Designing a nanobody against an ASCH domain protein

The target is an ASCH domain-containing protein from Candidatus Pacearchaeota.

Target sequence: MKIKSSKPIGKIVKGDKMKVNGKELVVDAHYVFEDYKTTKEMLIELYDPKAKEDAGDFQLRYFDDQVEDTIKFYELKVIVYEDVEIKSLEW

Starting nanobody, numbered sequentially along the chain: QLQLVESGGGLVQAGGSLRLSCTASGSYYRIGWFRQGPGKEREFVAVIKTSTGRKYYVDSVKGRFTISRDNAKNTLYLQMNSLKSEDTAVYYCAAVTRWGSYDFDYWGKGTRVTVSS

Structure prediction before any mutation:
């Protein structure tokens, strides 16, 4: 997995762009999904502004104490987010 | 607590149309329709994500059903056209209220749709 960052991931906000596996996505939201006391599971909602209706909804999830080791990418399939392997991630 | 109240169900001839409504008492992240036909498991019909307005449908209703929202009235609609006997079901409004969740955690009581031949 190749990671290239212009700022800390925790500074990503709505309207920022992220590239995942070569696809340019727009950040819709970034928030704490679960707080486990010693770490937080963070969630970034993403969408493809060029995708047709019924497609182009994604999530990144990570634990804020081990971002690179825990970050995972998901694509919405109807009403279920399915895991997608990250090959490259840039913001 | 979020409350969901459906209306608009009834008896309709095959090939006809109905519009279902669901009025919500609060905020949600996703809202949509499920249905349960006689002797069947409850199945997904349509959903809208409020932040992007994107809509998703089960294949069997694509081109016939349209989901929409009136934000001012906090009301969800399902326009059902070209109805078939297999569309006979209790239709449920359901919402996801936790950000990032895909568990529909609030459900209406349902509205019955019967499509006669």
């Amino acid at each position: 997995m190749k990671i290239k960052s212009s700022k800390p991931i925790g500074k990503i906000v709505k309207g920022d762009k992220m590239k995942v596996n070569g696809k340019e996505l727009v950040v819709d939201a970034h928030y704490v999904f679960e707080d486990y006391k010693t770490t937080k599971e963070m969630l970034i909602e993403l969408y493809d502004p060029k995708a047709k209706e019924d497609a182009g909804d994604f999530q990144l999830r990570y634990f804020d104490d081990q971002v690179e080791d825990t970050i995972k990418f998901y694509e919405l399939k109807v009403i279920v987010y399915e895991d997608v392997e990250i090959k490259s991630l840039e913001w | 607590q979020l409350q969901l109240v459906e209306s608009g169900g009834g008896l309709v001839q095959a090939g006809g149309s109905l519009r279902l409504s669901c009025t919500a008492s609060g905020s949600y992240y996703r809202i949509g329709w499920f249905r349960q036909g006689p002797g069947k498991e409850r199945e997904f019909v349509a959903v809208i994500k409020t932040s992007t307005g994107r809509k998703y449908y089960v294949d069997s209703v694509k081109g016939r059903f349209t989901i929409s929202r009136d934000n001012a009235k906090n009301t969800l609609y399902l326009q059902m056209n070209s109805l078939k006997s297999e569309d006979t079901a209790v239709y449920y409004c359901a919402a996801v209220t936790r950000w990032g969740s895909y568990d529909f955690d609030y459900w209406g009581k349902g509205t019955r749709v019967t499509v006669s031949s």

All structures and binding outcomes here are computed predictions, not measurements.

What does the binder mutation Y102F do, removing the hydroxyl from a tyrosine that rests against target Y81?

Result: Predicted binding is about the same, so the starting design remains the baseline. The phenylalanine touches target L76, I79 and Y81, and the hydroxyl appears dispensable.

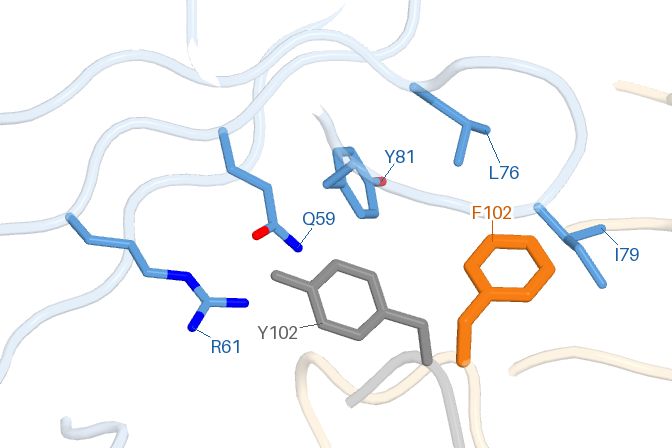
Y102F, with the old side chain in gray, the new one in orange, and target residues including L76, I79 and Y81 in blue. Throughout, dashed lines are the polar contacts of just the one model drawn; the discussion ignores those that don't recur across predictions.

Binder R54 hydrogen-bonds to the target backbone at D48, A51, K52 and A55. How does the shorter, neutral side chain of R54Q fare?

Result: The variant is expected to be a far stronger binder and becomes the baseline. Q54 hydrogen-bonds to the backbone of target G56. Binder Y56 gains contacts with target A55, V78 and the D57 backbone, while binder K49 loses its salt bridge to D57. A smaller residue may let this stretch settle against the target loop.

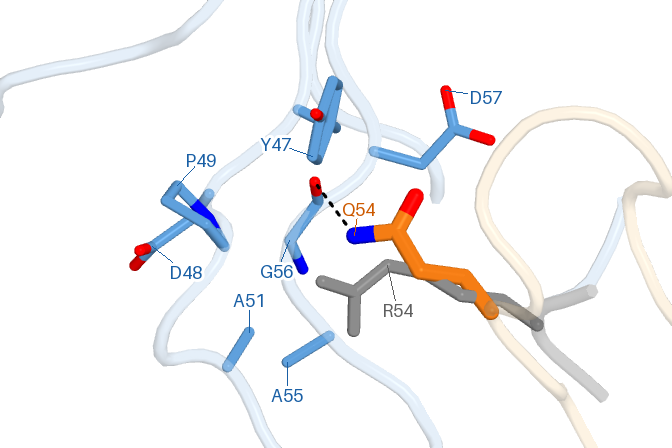
R54Q beside target D48, A51, A55 and G56.

Binder K55 shares a backbone-to-backbone hydrogen bond with target D54. What happens with K55N?

Result: By the model, the variant is far less likely to bind, and it has no reliable placement on the target. A backbone contact alone does not explain this, though losing a positive charge near the target's acidic E53 and D54 may matter.

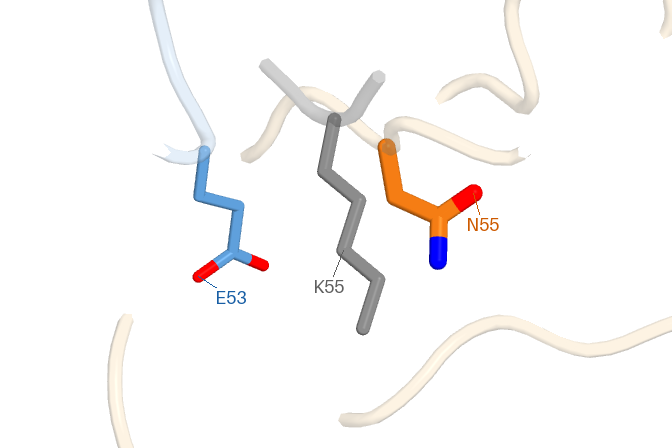
K55N next to target E53.

Binder Y56 lies against target D54, A55, D57, L76 and V78 and hydrogen-bonds to the D57 backbone. What if Y56T puts its hydroxyl on a much shorter side chain?

Result: The mutation is predicted to diminish binding. Threonine reaches only target V78, and binder Q54 shifts its hydrogen bond from the backbone of target G56 to A55. Threonine is probably too short to span the patch.

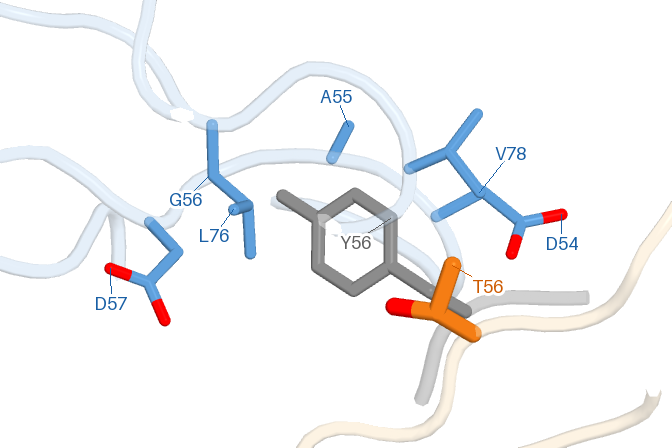
Y56T among target D54, A55, D57, L76 and V78.

Binder G100 hydrogen-bonds through its backbone to target Y31 and E45. What comes of adding an aromatic ring with G100Y?

Result: This is predicted to destabilize the complex greatly. The tyrosine lies against target Y31 and F33, but the backbone hydrogen bonds are gone. They likely depend on the close approach that glycine allows.

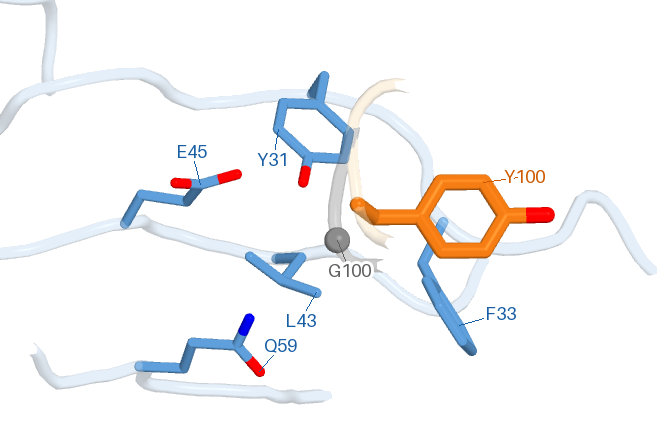
G100Y with target Y31, F33 and E45.

How about G100D, which puts a small acidic side chain at the same spot beside target Y31 and E45?

Result: The variant is far inferior by the score, and the model cannot place it with confidence. As with tyrosine, a side chain may crowd the site, and this one could also repel target E45.

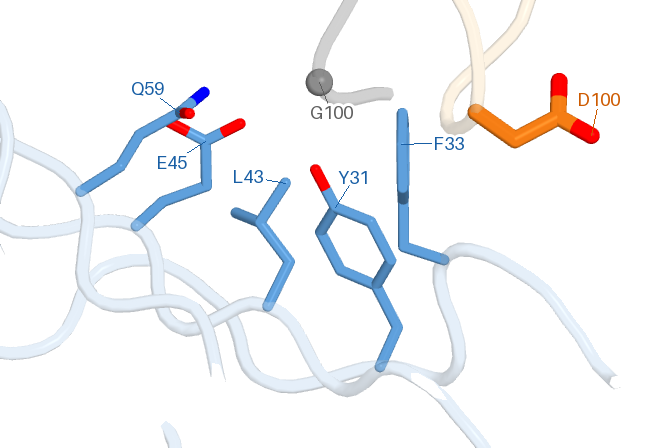
G100D laid onto the baseline's pose, near target Y31, E45 and Q59.

Binder R30 forms a salt bridge with target D57 and a hydrogen bond with target Y81. What follows when R30E reverses its charge?

Result: A much weaker binder is expected, and its position on the target is uncertain. Glutamate would set one negative charge against another at target D57, a plausible cause.

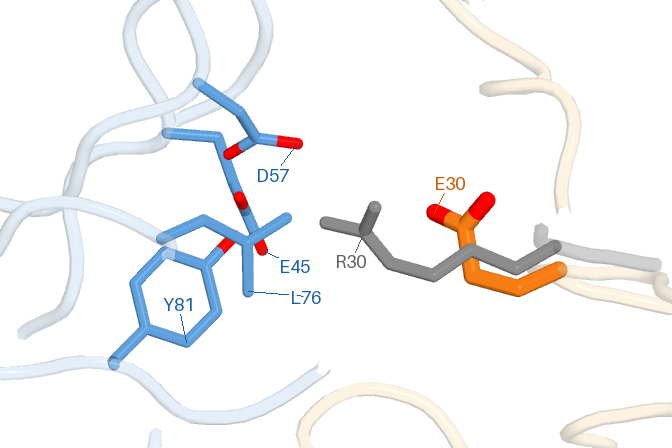
R30E overlaid on the baseline's pose, with target E45, D57, L76 and Y81.

Binder Q54 hydrogen-bonds to the backbone of target G56. What does Q54L, similar in size but nonpolar, change?

Result: It is predicted to boost binding, and the baseline now carries L54. Leucine nestles against target A51, G56 and D57. A snug fit against this loop seems to be worth more than the hydrogen bond.

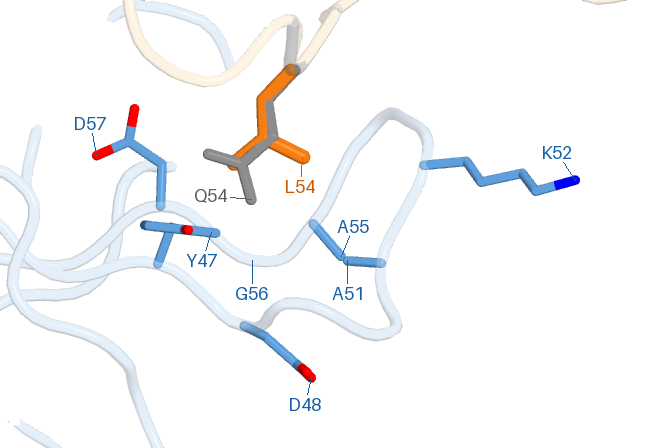
Q54L alongside target A51, G56 and D57.

With binder L54 touching target A51, G56 and D57, what is the effect of the larger hydrophobic side chain in L54W?

Result: The model rates binding as far less likely. Tryptophan lies against target A51, K52 and E53. Binder T52 loses target D28, and binder Y56 loses target A55 and bonds to the D57 side chain instead of its backbone. Like arginine, tryptophan may be too large for its neighbors to seat well.

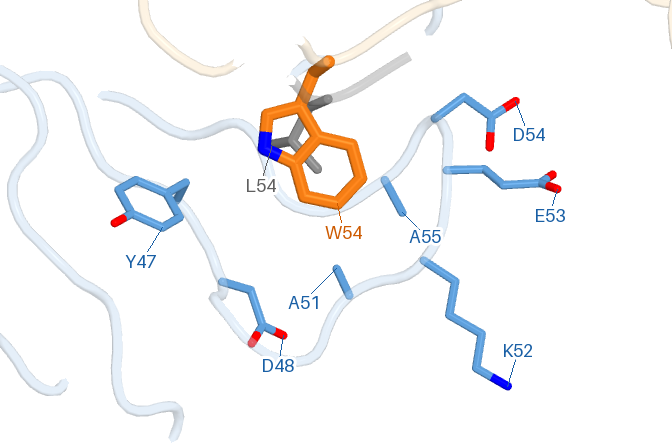
L54W by target A51, K52 and E53.

Binder G53 makes no consistent contact with the target. Does giving it a side chain with G53L matter?

Result: The variant is about level by the score, and the baseline keeps glycine. Leucine finds no lasting partner either, which suggests this position lies outside the contact surface.

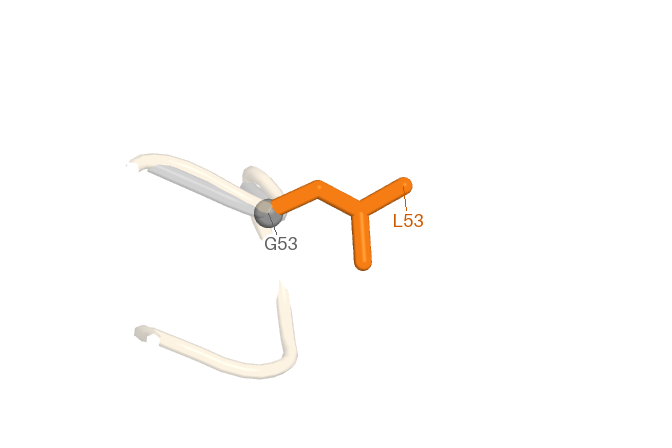
G53L, with no target residue near enough to draw.

In the baseline, binder K49 makes salt bridges with target D28 and E45. How does K49Y, exchanging the charge for a ring, turn out?

Result: Predicted binding falls sharply, and no dependable bound arrangement emerges. The likely reason is that a neutral tyrosine cannot balance this acidic cluster, and its bulk may add to the trouble.

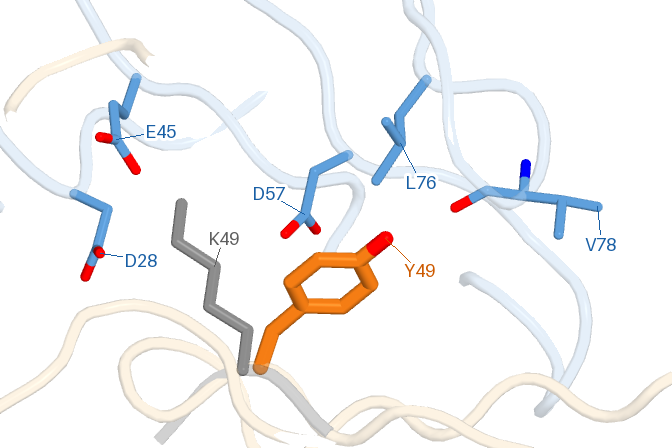
K49Y amid target D28, E45 and D57.

Binder Y56 spans target D54, A55, D57, L76 and V78. What if Y56L offers them an aliphatic side chain?

Result: The variant is expected to be a far weaker binder. Leucine keeps only target D54 and L76. Binder L54 slips from target A51 and G56, and binder R30 switches its salt bridge from target D57 to E45. Hydrophobicity apparently cannot replace tyrosine's reach and hydrogen bond.

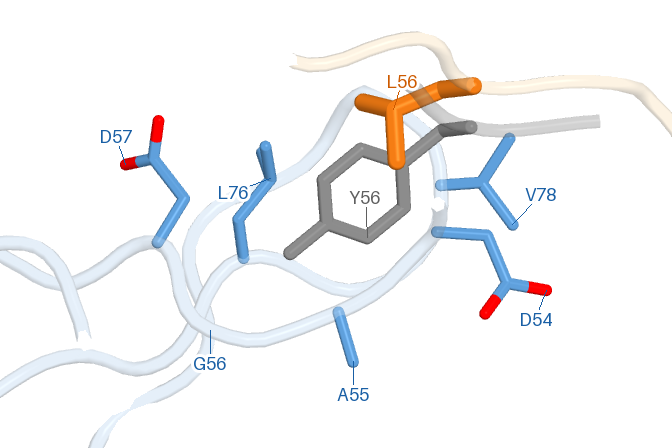
Y56L facing target D54, D57, L76 and V78.

Binder T52 sits against target D28 and Y47. What does T52K do by bringing a positive charge to that aspartate?

Result: It is predicted to destabilize the complex severely. Lysine touches the same residues without forming a salt bridge. Meanwhile, binder K49 loses its bridge to target D28, and binder L54 loses target A51 and G56. The longer side chain may displace its neighbors.

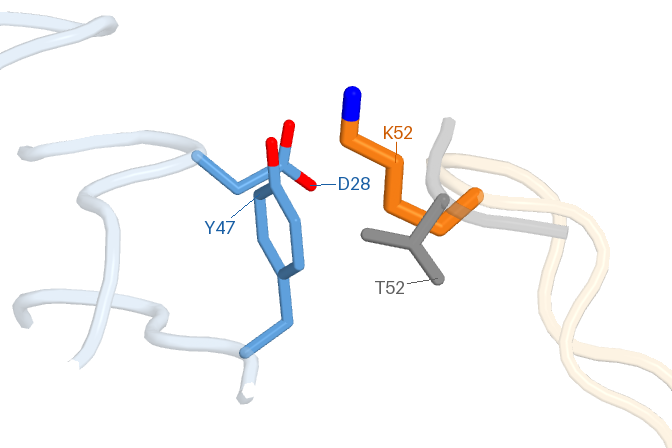
T52K with target D28 and Y47.

Binder R30 pairs with target D57 and hydrogen-bonds to target Y81. How does R30M, still long but uncharged, compare?

Result: By the score, it is far inferior. Methionine only grazes target D57, L76 and Y81, and binder K49, L54 and Y56 each lose some contact. Together with R30E, this suggests the site needs arginine's positive, hydrogen-bonding tip.

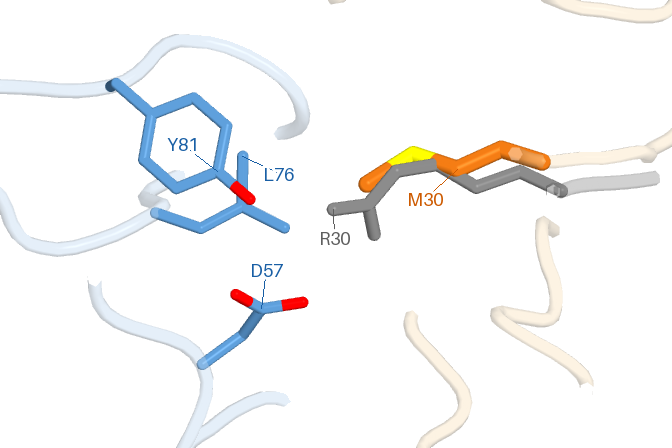
R30M near target D57, L76 and Y81.

Binder Y102 now leans on target L76 and Y81. What happens when Y102T replaces the ring with a small branched side chain?

Result: The mutation is predicted to stabilize the complex and joins L54 in the baseline. Threonine contacts target I79 and Y81. Binder Y29 gains packing and a hydrogen bond with target E45, and binder K49 trades its salt bridge with target D28 for D57. Since phenylalanine makes little difference, the benefit may come from shedding the ring's bulk.

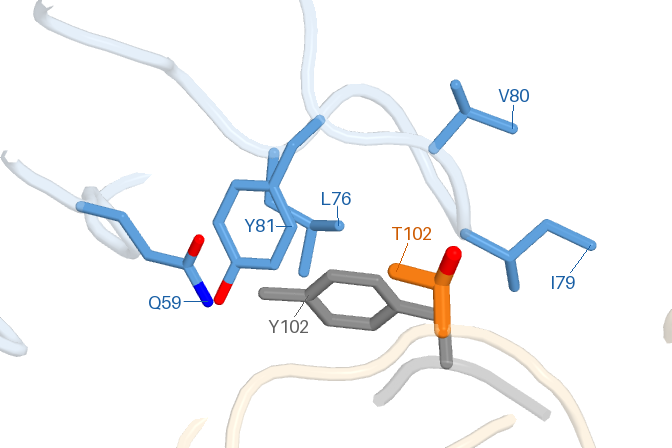
Y102T beside target L76, I79 and Y81.

Binder Y56 still covers the target's acidic D54 and D57, along with A55, L76 and V78. How does a positive charge fare there, in Y56K?

Result: The variant is much less likely to bind, by the model. Lysine touches target D54, L76 and V78 and hydrogen-bonds to the D54 and L76 backbones, but makes no salt bridge. Binder Y57 loses its hold on target E53 and D54, and binder L54 loses target G56. As with threonine and leucine, the missing ring and bond to the D57 backbone are the probable cost.

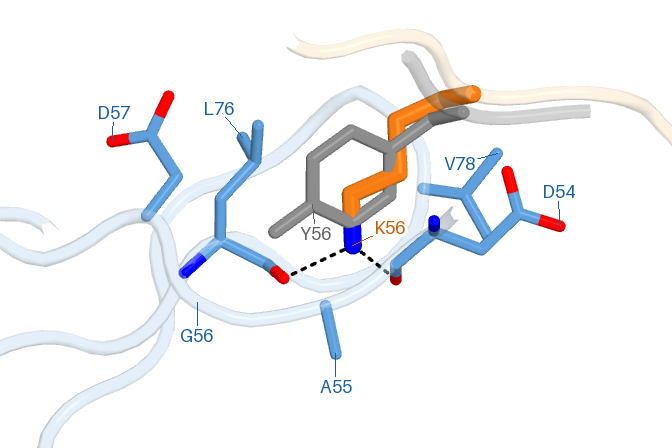
Y56K among target D54, D57, L76 and V78.

Binder K49 now forms salt bridges with target E45 and D57. What does the small polar side chain of K49S bring?

Result: It is predicted to diminish binding greatly. Serine scarcely reaches target D57, and binder T52, L54 and Y56 all lose interactions. With both a small and a large neutral replacement faring badly, lysine's charge looks like the important feature.

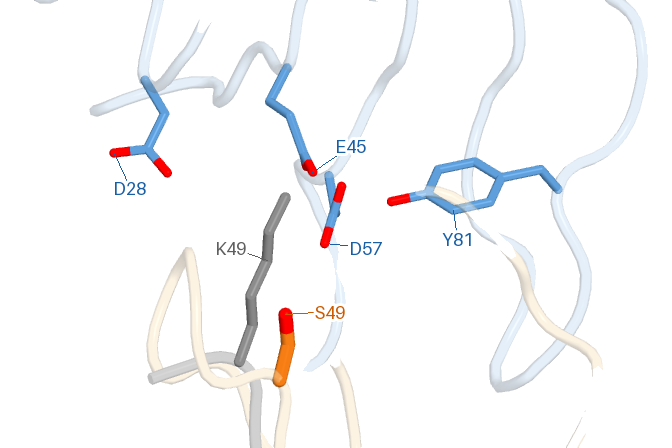
K49S with target D28, E45, D57 and Y81.

The best design overall carries R54L and Y102T. It is expected to be a far stronger binder than the start, and its interface is modelled with confidence.

Final sequence: QLQLVESGGGLVQAGGSLRLSCTASGSYYRIGWFRQGPGKEREFVAVIKTSTGLKYYVDSVKGRFTISRDNAKNTLYLQMNSLKSEDTAVYYCAAVTRWGSTDFDYWGKGTRVTVSS

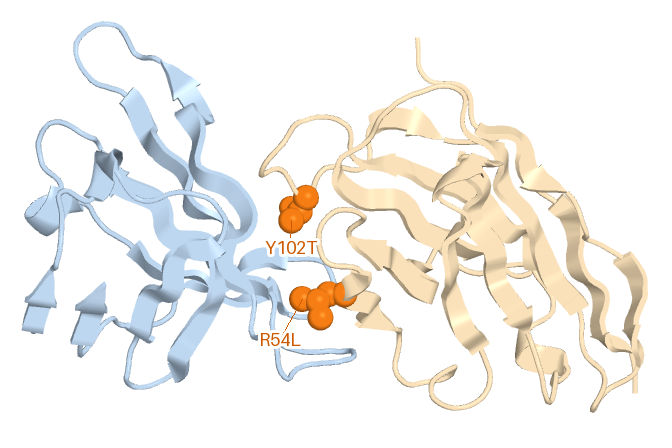
The final complex, with the target in pale blue, the binder in pale orange, and the side chains from R54L and Y102T as orange spheres.

Against this target, the predictions favor long, positive side chains placed where they can pair with its acidic strands: binder R30 with target D57, and binder K49 with target E45 and D57. They also favor keeping binder K55, though the reason is less clear. Placement matters, since adding lysine at binder position 52 or 56 is strongly disfavored.

Elsewhere on the binder, the predictions favor a close match in shape. Position 56 prefers tyrosine, which links the target loop to the hydrophobic L76 and V78 and hydrogen-bonds to the D57 backbone. Position 54 does best with a medium-sized, nonpolar leucine, positions 52 and 102 with compact threonines, and position 100 with glycine, whose backbone bonds to target Y31, Q59 and R61 in the final model. Binder Y29, F44, S51, Y57, K62, R98 and W99 also contact the target, but their preferences are untested.

The binder changes to avoid, by these predictions, are removing the positive charge at 30 or 49, replacing the tyrosine at 56 with a nonaromatic residue, putting a very large residue at 54, and adding bulk or negative charge at 100.